# Refining a minibinder against an acyl-ACP thioesterase

The starting design is a 72-residue minibinder with three helices. It lays mainly its second and third helices across strands and loops of the target, an acyl-ACP thioesterase from Lactobacillaceae. All structures and binding effects described here are computed rather than measured.

Target sequence: MTEKRTFSIEMEVPYYFVNFTGDMRLSALVDAMLLTSEKQLHQADIDSSEMVKNNGLGWVVVQYHMDIDKMPRLGQKIKVTTQATSYNKYFFYRDFWIDDEEGNRMVSATSAFVLIDIKQRKIVSAADRLDDLFGAVETTKLKRFNRIKVPDDFDFQQQQHIGYYNIDVNKHVNNSYYFDWMVDTLDIDFIGSHQLTSMDIKYDKELNIKSQPIAYAKLDNTNNKSIHWIKNGDVLNVVAQFNWKNK

Starting binder: MRRVSKEELEELEEYLEEYEEKYGDNDYLDTLEGATEFVEERGLRDEFDDLEDFDRFYNEILDETIEWFFDR

A model of the two together, with the target as the first chain:
């Protein structure tokens, strides 16, 4: 029985990762998590760019769930850890967590990845394509994430402009920017007076340099919950649910 | 060696069409969740003594679901 392997990086939260409150931005948090998993792959000599070049296949994240006990802050030393947990024919699941210097858990997340044919943008079987499973356990079940309903109306909307800094090496918008766009739909006073406690997100269609997306939000002040979605014309690109608490 | 029958494929497709009508704008992830619910609601896991046989059946359901989604 192979044990599930962890991989960690340590970092100090830099000035450009935080927002005006001093909290790490959600986009930066997810970027740090993905960097950690990329370093694990690199340590194992798995080069994802070779899969793109040689096979036309790419791993894409499709869902996250995240619980936030305390957001990392400017100057804080943190340990970001990743662990591949389970997989089935189509889905590869990976956990992430962030601990402070004393080992207290600050953030935990679960993710789902799929392998796609990049040209056709179709999911393909991943079961025979994994070079190293890092001890992940084969399962016959999909891991369940919260299903997020897009509301019939919205409280806020904001047109987004896509420029050169939004587009990654695959010529699509880096998914991390969706978090910035979603949070920015809310009133800055709300952002300053509330702390994010959990997040669920589901990615669907990618955006490119020609896209003219609109970010929408609906805020339920009674339950401190917000629903966010981004559309390009009639096409839904991503949907998320955020839960908040008063500071 | 139990495989997905033609009747089961027809039932699956009807279920997925109803699932799409119920939720609207389903992507392939939503559709795969629907297929998993199909397997669970009909208790199909209980028809198998051997986990490997169930795994092959379930993977065939997922394969058929993906084909259905992209062919429509």

Binder Y28, L29 and L32 in helix 2, with L62 and I66 in helix 3, cover a hydrophobic patch formed by target V62, Y90, F91 and I123. Around it, binder D27, D30, E40 and D63 form salt bridges with a basic rim of target K89, R144, R147 and K202. Each binder mutant is made from, and compared with, the best design so far, called the incumbent.

1. L51F enlarges a helix 3 leucine that has no lasting contact with the target. The predicted affinity is at parity with the incumbent. The new ring rests against target T140, apparently to little benefit, and the starting design stays.

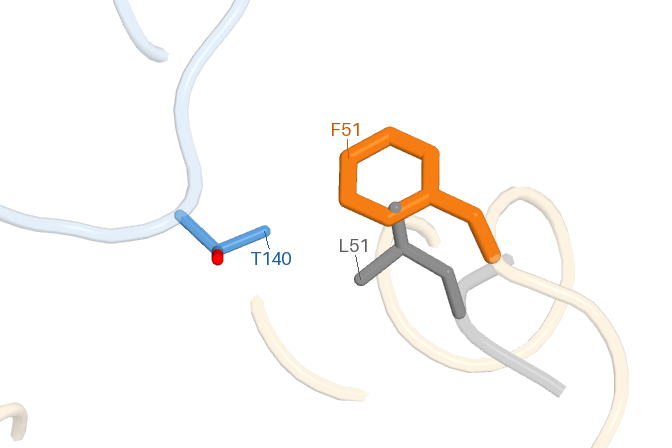
L51F beside target T140, with the old side chain gray, the new one orange and target residues blue. Each close-up shows one of several predicted models, with close polar atoms joined by dashes; the description keeps to bonds found in a majority of the models.

2. Y19W replaces a helix 1 tyrosine that only grazes target R147. The computed binding call is no change. Tryptophan finds no steady partner, and the contact it gives up is probably too faint to matter. Tyrosine remains.

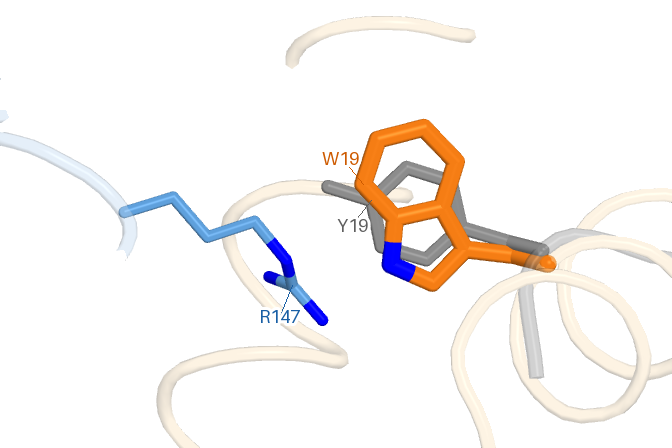
Y19W beside target R147.

3. E40D shortens a helix 2 glutamate that forms a salt bridge with target R144. The prediction reads as probably no real difference in affinity. Aspartate loses the bridge, which suggests that this particular pairing contributes little. The replacement is not kept.

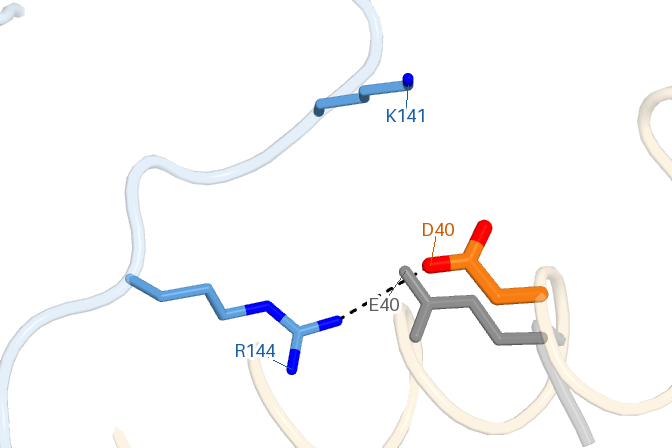
E40D with target K141 and R144.

4. Y58F removes the hydroxyl from a helix 3 tyrosine lying against target T140. Modelled binding moves neither up nor down. Phenylalanine makes the same contact, so the ring seems sufficient here. The incumbent is unchanged.

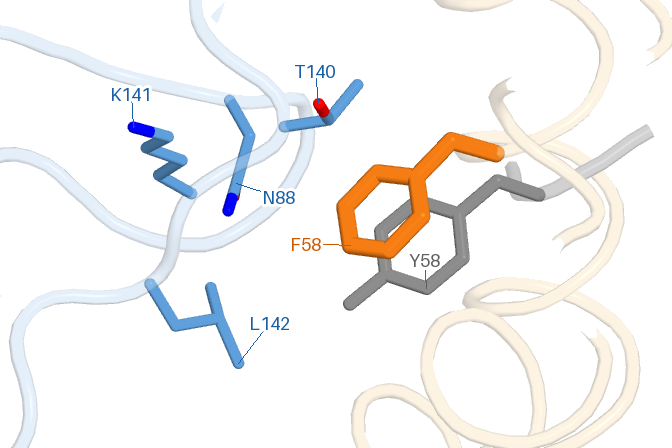
Y58F with target N88, T140, K141 and L142.

5. E37L/Y58F/I66T alters a helix 2 glutamate that brushes target R144, the tyrosine on target T140, and a helix 3 isoleucine against target Y90 and I123. The mutant shows a predicted loss of affinity and is dropped. No reliable bound arrangement emerges, so its contacts cannot be read. Since Y58F alone is neutral, plausible causes are a polar threonine on the hydrophobic patch or the removal of an acid near the basic rim.

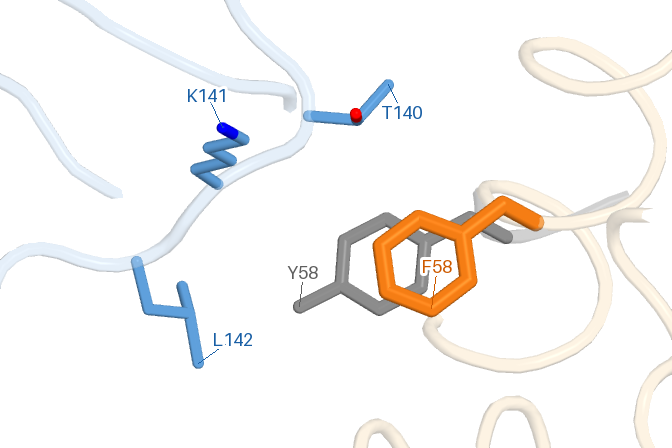
Y58F, from E37L/Y58F/I66T, with target T140, K141 and L142.

6. L29V/E33D/F70V shrinks three side chains. In helix 2, L29 touches target V62, F91 and K202, while E33 skims target L142 and R147; in helix 3, F70 leans on target K122. The computed binding call is a loss, and the incumbent stays. The mutant cannot be placed with confidence. Together the replacements may remove too much contact surface, but none can be blamed individually.

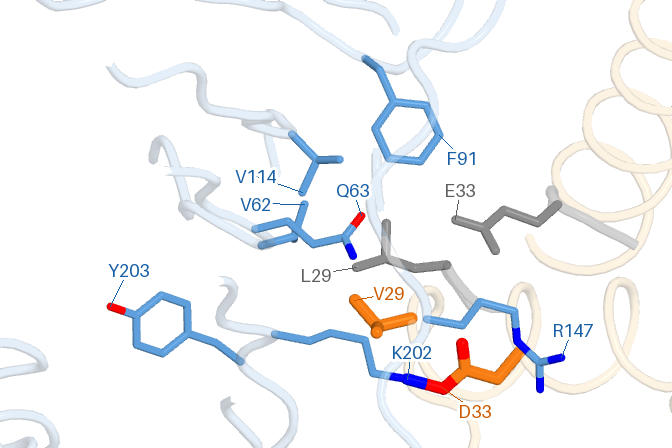
L29V and E33D with target residues including V62, F91, R147 and K202.

7. L9V/Y58F/F70Y changes a helix 1 leucine with no regular target partner and the rings lying on target T140 and K122. The prediction reads as a probable gain in affinity, and this mutant becomes the incumbent. Binder V9 remains unengaged and F58 keeps its packing. Binder Y70 still meets target K122 and adds a hydrogen bond to the backbone of target I123. That bond is the likeliest explanation, although this mutant does not isolate it.

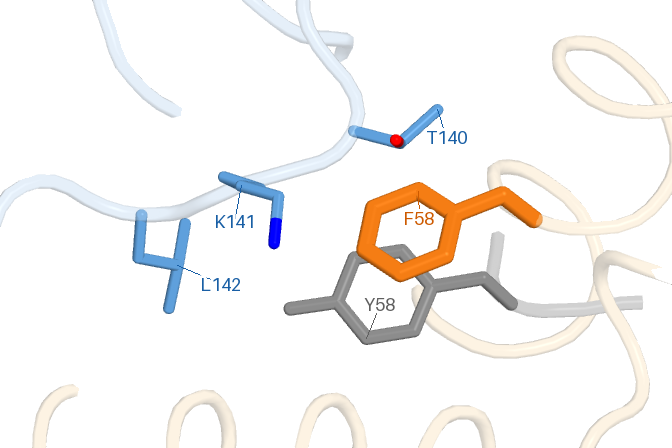
Y58F, from L9V/Y58F/F70Y, with target T140, K141 and L142.

8. F58M exchanges the ring on target T140 for a flexible, nonpolar chain. Modelled binding holds level with the incumbent. Methionine touches the same threonine, suggesting that this contact needs bulk but not aromaticity. Phenylalanine stays.

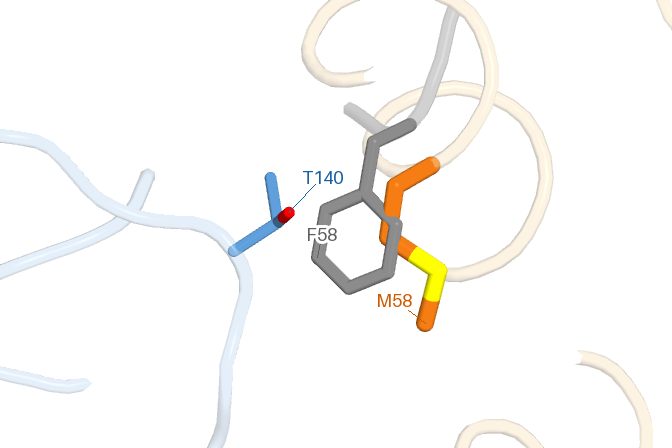
F58M beside target T140.

9. L29V, now alone, trims the helix 2 leucine that contacts target V62, Q63, F91 and K202. The result is a predicted gain in affinity, and valine is carried forward. It lets go of target Q63 but keeps the others, while binder L32 now reaches target Y90 and binder Y70 settles against target I123. The smaller side chain may let the helices seat more closely on the patch.

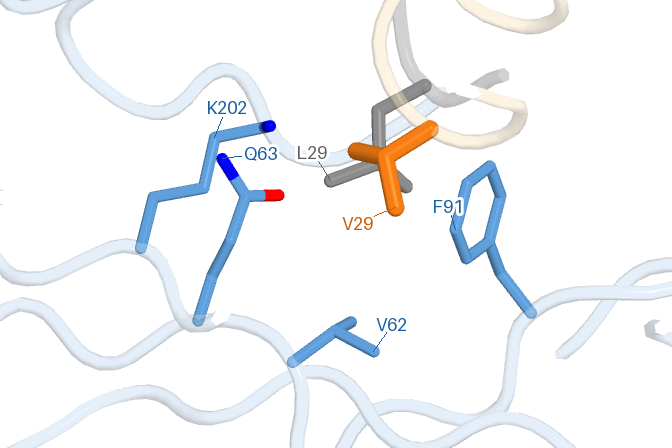
L29V with target V62, Q63, F91 and K202.

10. Y70F removes the hydroxyl from the tyrosine that lies against target K122 and I123 and bonds to the latter's backbone. The computed binding call is a large loss, so tyrosine stays. No dependable placement is found for the mutant. Because only the hydroxyl differs, its hydrogen bond probably anchors the end of helix 3 to the target strand.

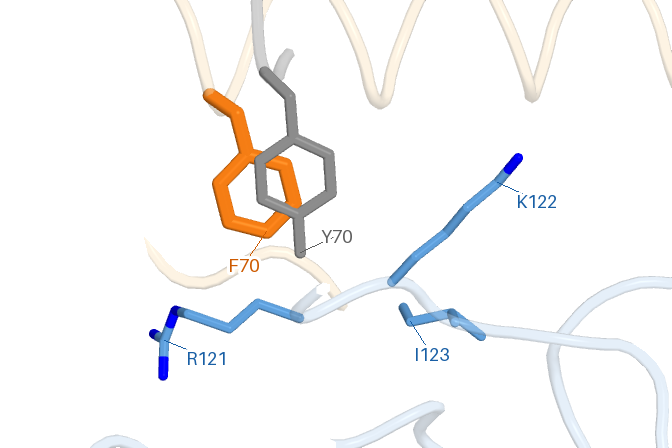
Y70F with target R121, K122 and I123.

11. E33V replaces the helix 2 glutamate that lightly touches target Q63, L142 and R147. The prediction reads as a probable loss in affinity, and the mutant is discarded. Valine only grazes target L142, and binder L32 and N59 lose their respective contacts with target Y90 and E138. A short, branched, nonpolar residue may suit both the helix and this polar rim poorly.

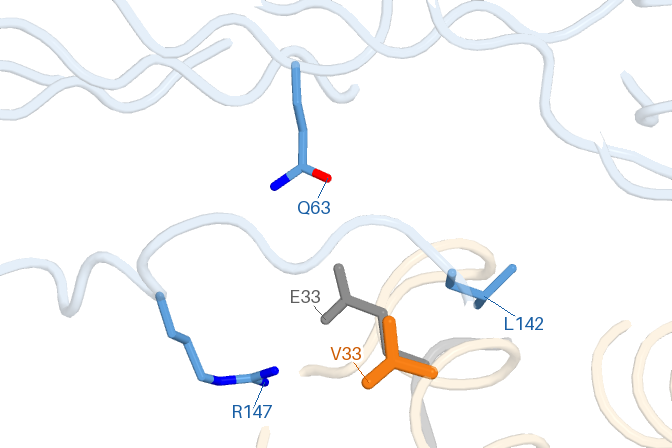
E33V with target Q63, L142 and R147.

12. T36E puts a longer, acidic side chain in place of a helix 2 threonine resting on target L142. Modelled binding moves sharply upward, giving a new incumbent. Glutamate keeps that packing, hydrogen-bonds to the backbone of target L142, and takes over from binder E40 in the salt bridge to target R144. Binder E33 also engages that arginine. Glutamate's reach and charge probably let it secure the target loop through both backbone and side chain.

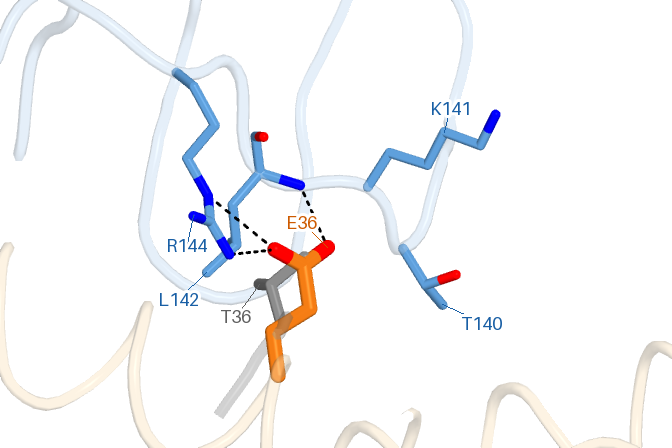
T36E with target T140, K141, L142 and R144.

13. I66L shifts the branch point of the helix 3 residue covering target Y90 and I123. Predicted affinity is at parity. Leucine covers the same residues, so either hydrophobic shape appears acceptable. Isoleucine is retained.

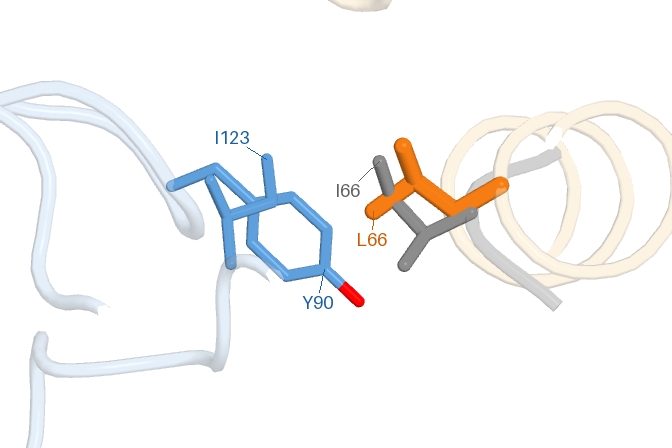
I66L with target Y90 and I123.

14. Y28N puts a small amide in place of the helix 2 ring that spans target V62, V114 and I123. The computed binding call is a large loss, and the incumbent stands. Asparagine retains only target I123, the binder shifts, and binder E36 loses its bond to the backbone of target L142. The ring probably both fills the hydrophobic patch and positions the rest of the helix.

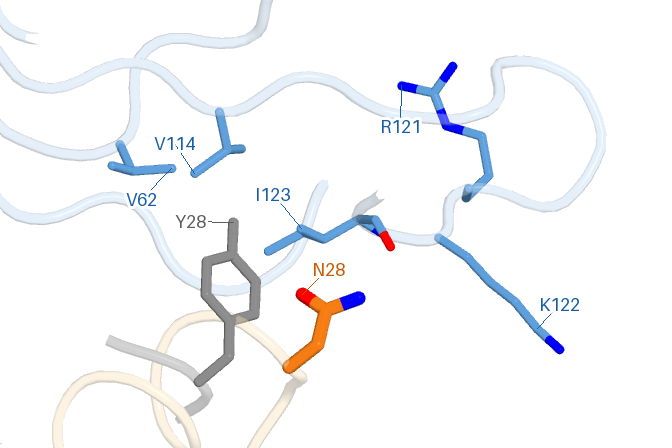
Y28N with target residues including V62, V114 and I123.

15. E37D/L51P/D55K changes a helix 2 glutamate now paired with target R144, the unengaged leucine in helix 3, and a helix 3 aspartate against target T140. The prediction reads as a probable gain in affinity, and all three replacements are kept. Binder D37 preserves the salt bridge, P51 has no steady partner, and K55 touches target T140 while pairing with target E138. Binder R45 and F54 also gain contacts with target T140. Reversing the charge beside a target acid is a plausible cause, but the contributions cannot be separated.

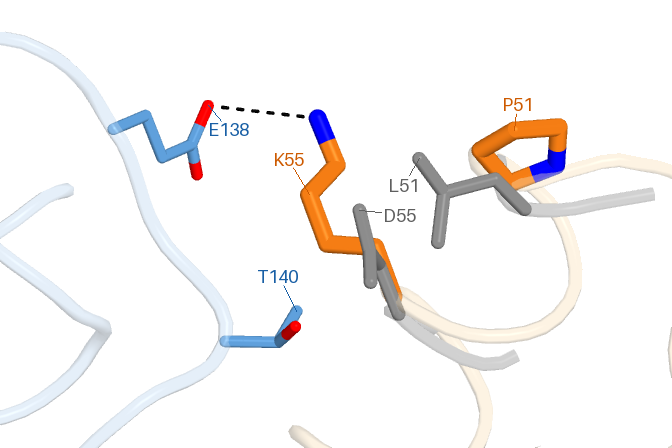
D55K and L51P with target E138 and T140.

16. E33H replaces a glutamate that now forms a salt bridge with target R147, lies against target R144, and bonds to the latter through its own backbone. Modelled binding moves neither up nor down. Histidine gives up the bridge but keeps the other contacts, touches target L142, and adds hydrogen bonds to target R144 and the backbone of target K143. These changes seem to cancel, and glutamate stays.

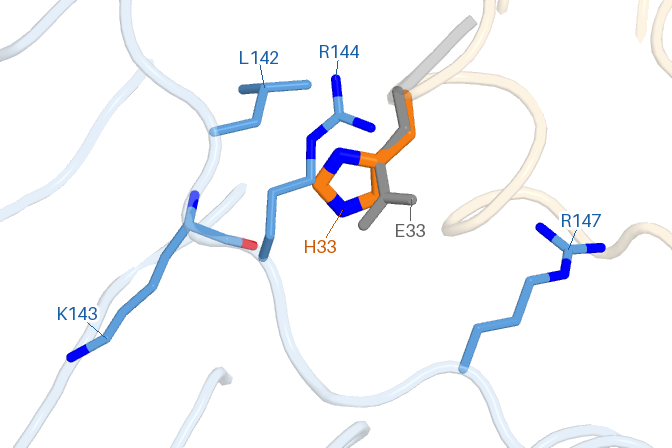
E33H with target L142, K143, R144 and R147.

17. V29I/E36L/E40P alters helix 2 at the valine on target F91 and K202, the glutamate holding target L142 and R144, and a glutamate now without a partner. The mutant shows a large predicted loss of affinity and is set aside. The binder shifts, leaving its I29 and P40 without stable contacts, while its L36 makes only a backbone hydrogen bond to target R147. Losing the carboxylate, crowding position 29 and distorting the helix with proline could each contribute.

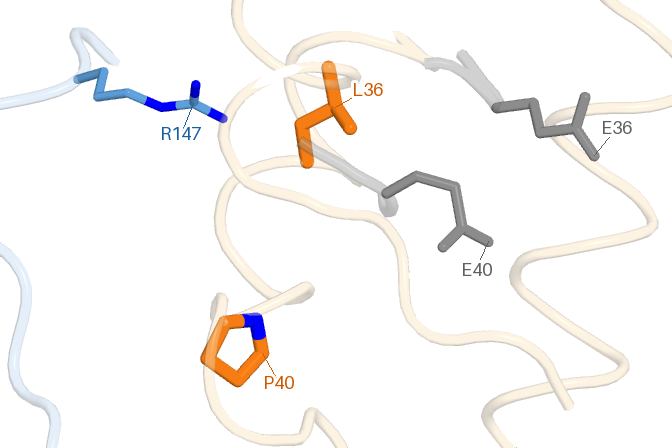
E36L and E40P with target R147, the old binder superimposed on the new pose.

The best design overall is mutant 15, which carries L9V/L29V/T36E/E37D/L51P/D55K/Y58F/F70Y. It is predicted to bind far better than the starting design, and its interface is modelled with confidence.

Final binder: MRRVSKEEVEELEEYLEEYEEKYGDNDYVDTLEGAEDFVEERGLRDEFDDPEDFKRFFNEILDETIEWFYDR

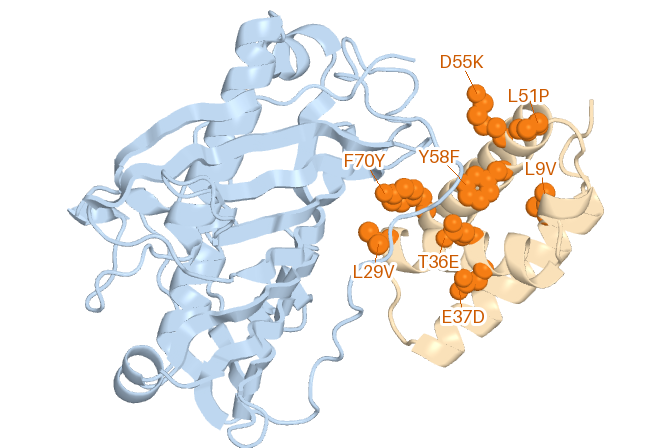
The final complex, with the target pale blue, the binder pale orange and side chains that differ from the start as orange spheres.

Against this target, the predictions favor a well-fitted hydrophobic center held by polar contacts at its edges. The center takes a large ring at binder position 28, valine in preference to leucine at 29, and isoleucine or leucine at 66, supported by binder L32 and L62. The clearest polar preferences are tyrosine at binder position 70, bonding to the backbone of target I123, and glutamate at 36, engaging target L142 and R144.

Around these, the favored design matches the target's charges. Acids at binder positions 27, 30, 37 and 63 meet the basic rim, and lysine at 55 meets target E138, although none of these is tested alone. Binder position 58 accepts tyrosine, phenylalanine or methionine, and 33 accepts glutamate or histidine. The predictions argue against a small polar residue at 28, valine at 33 and removal of the hydroxyl at 70. Less certainly, because they appear only in combinations, threonine at 66, leucine at 36 and proline in helix 2 are also best avoided.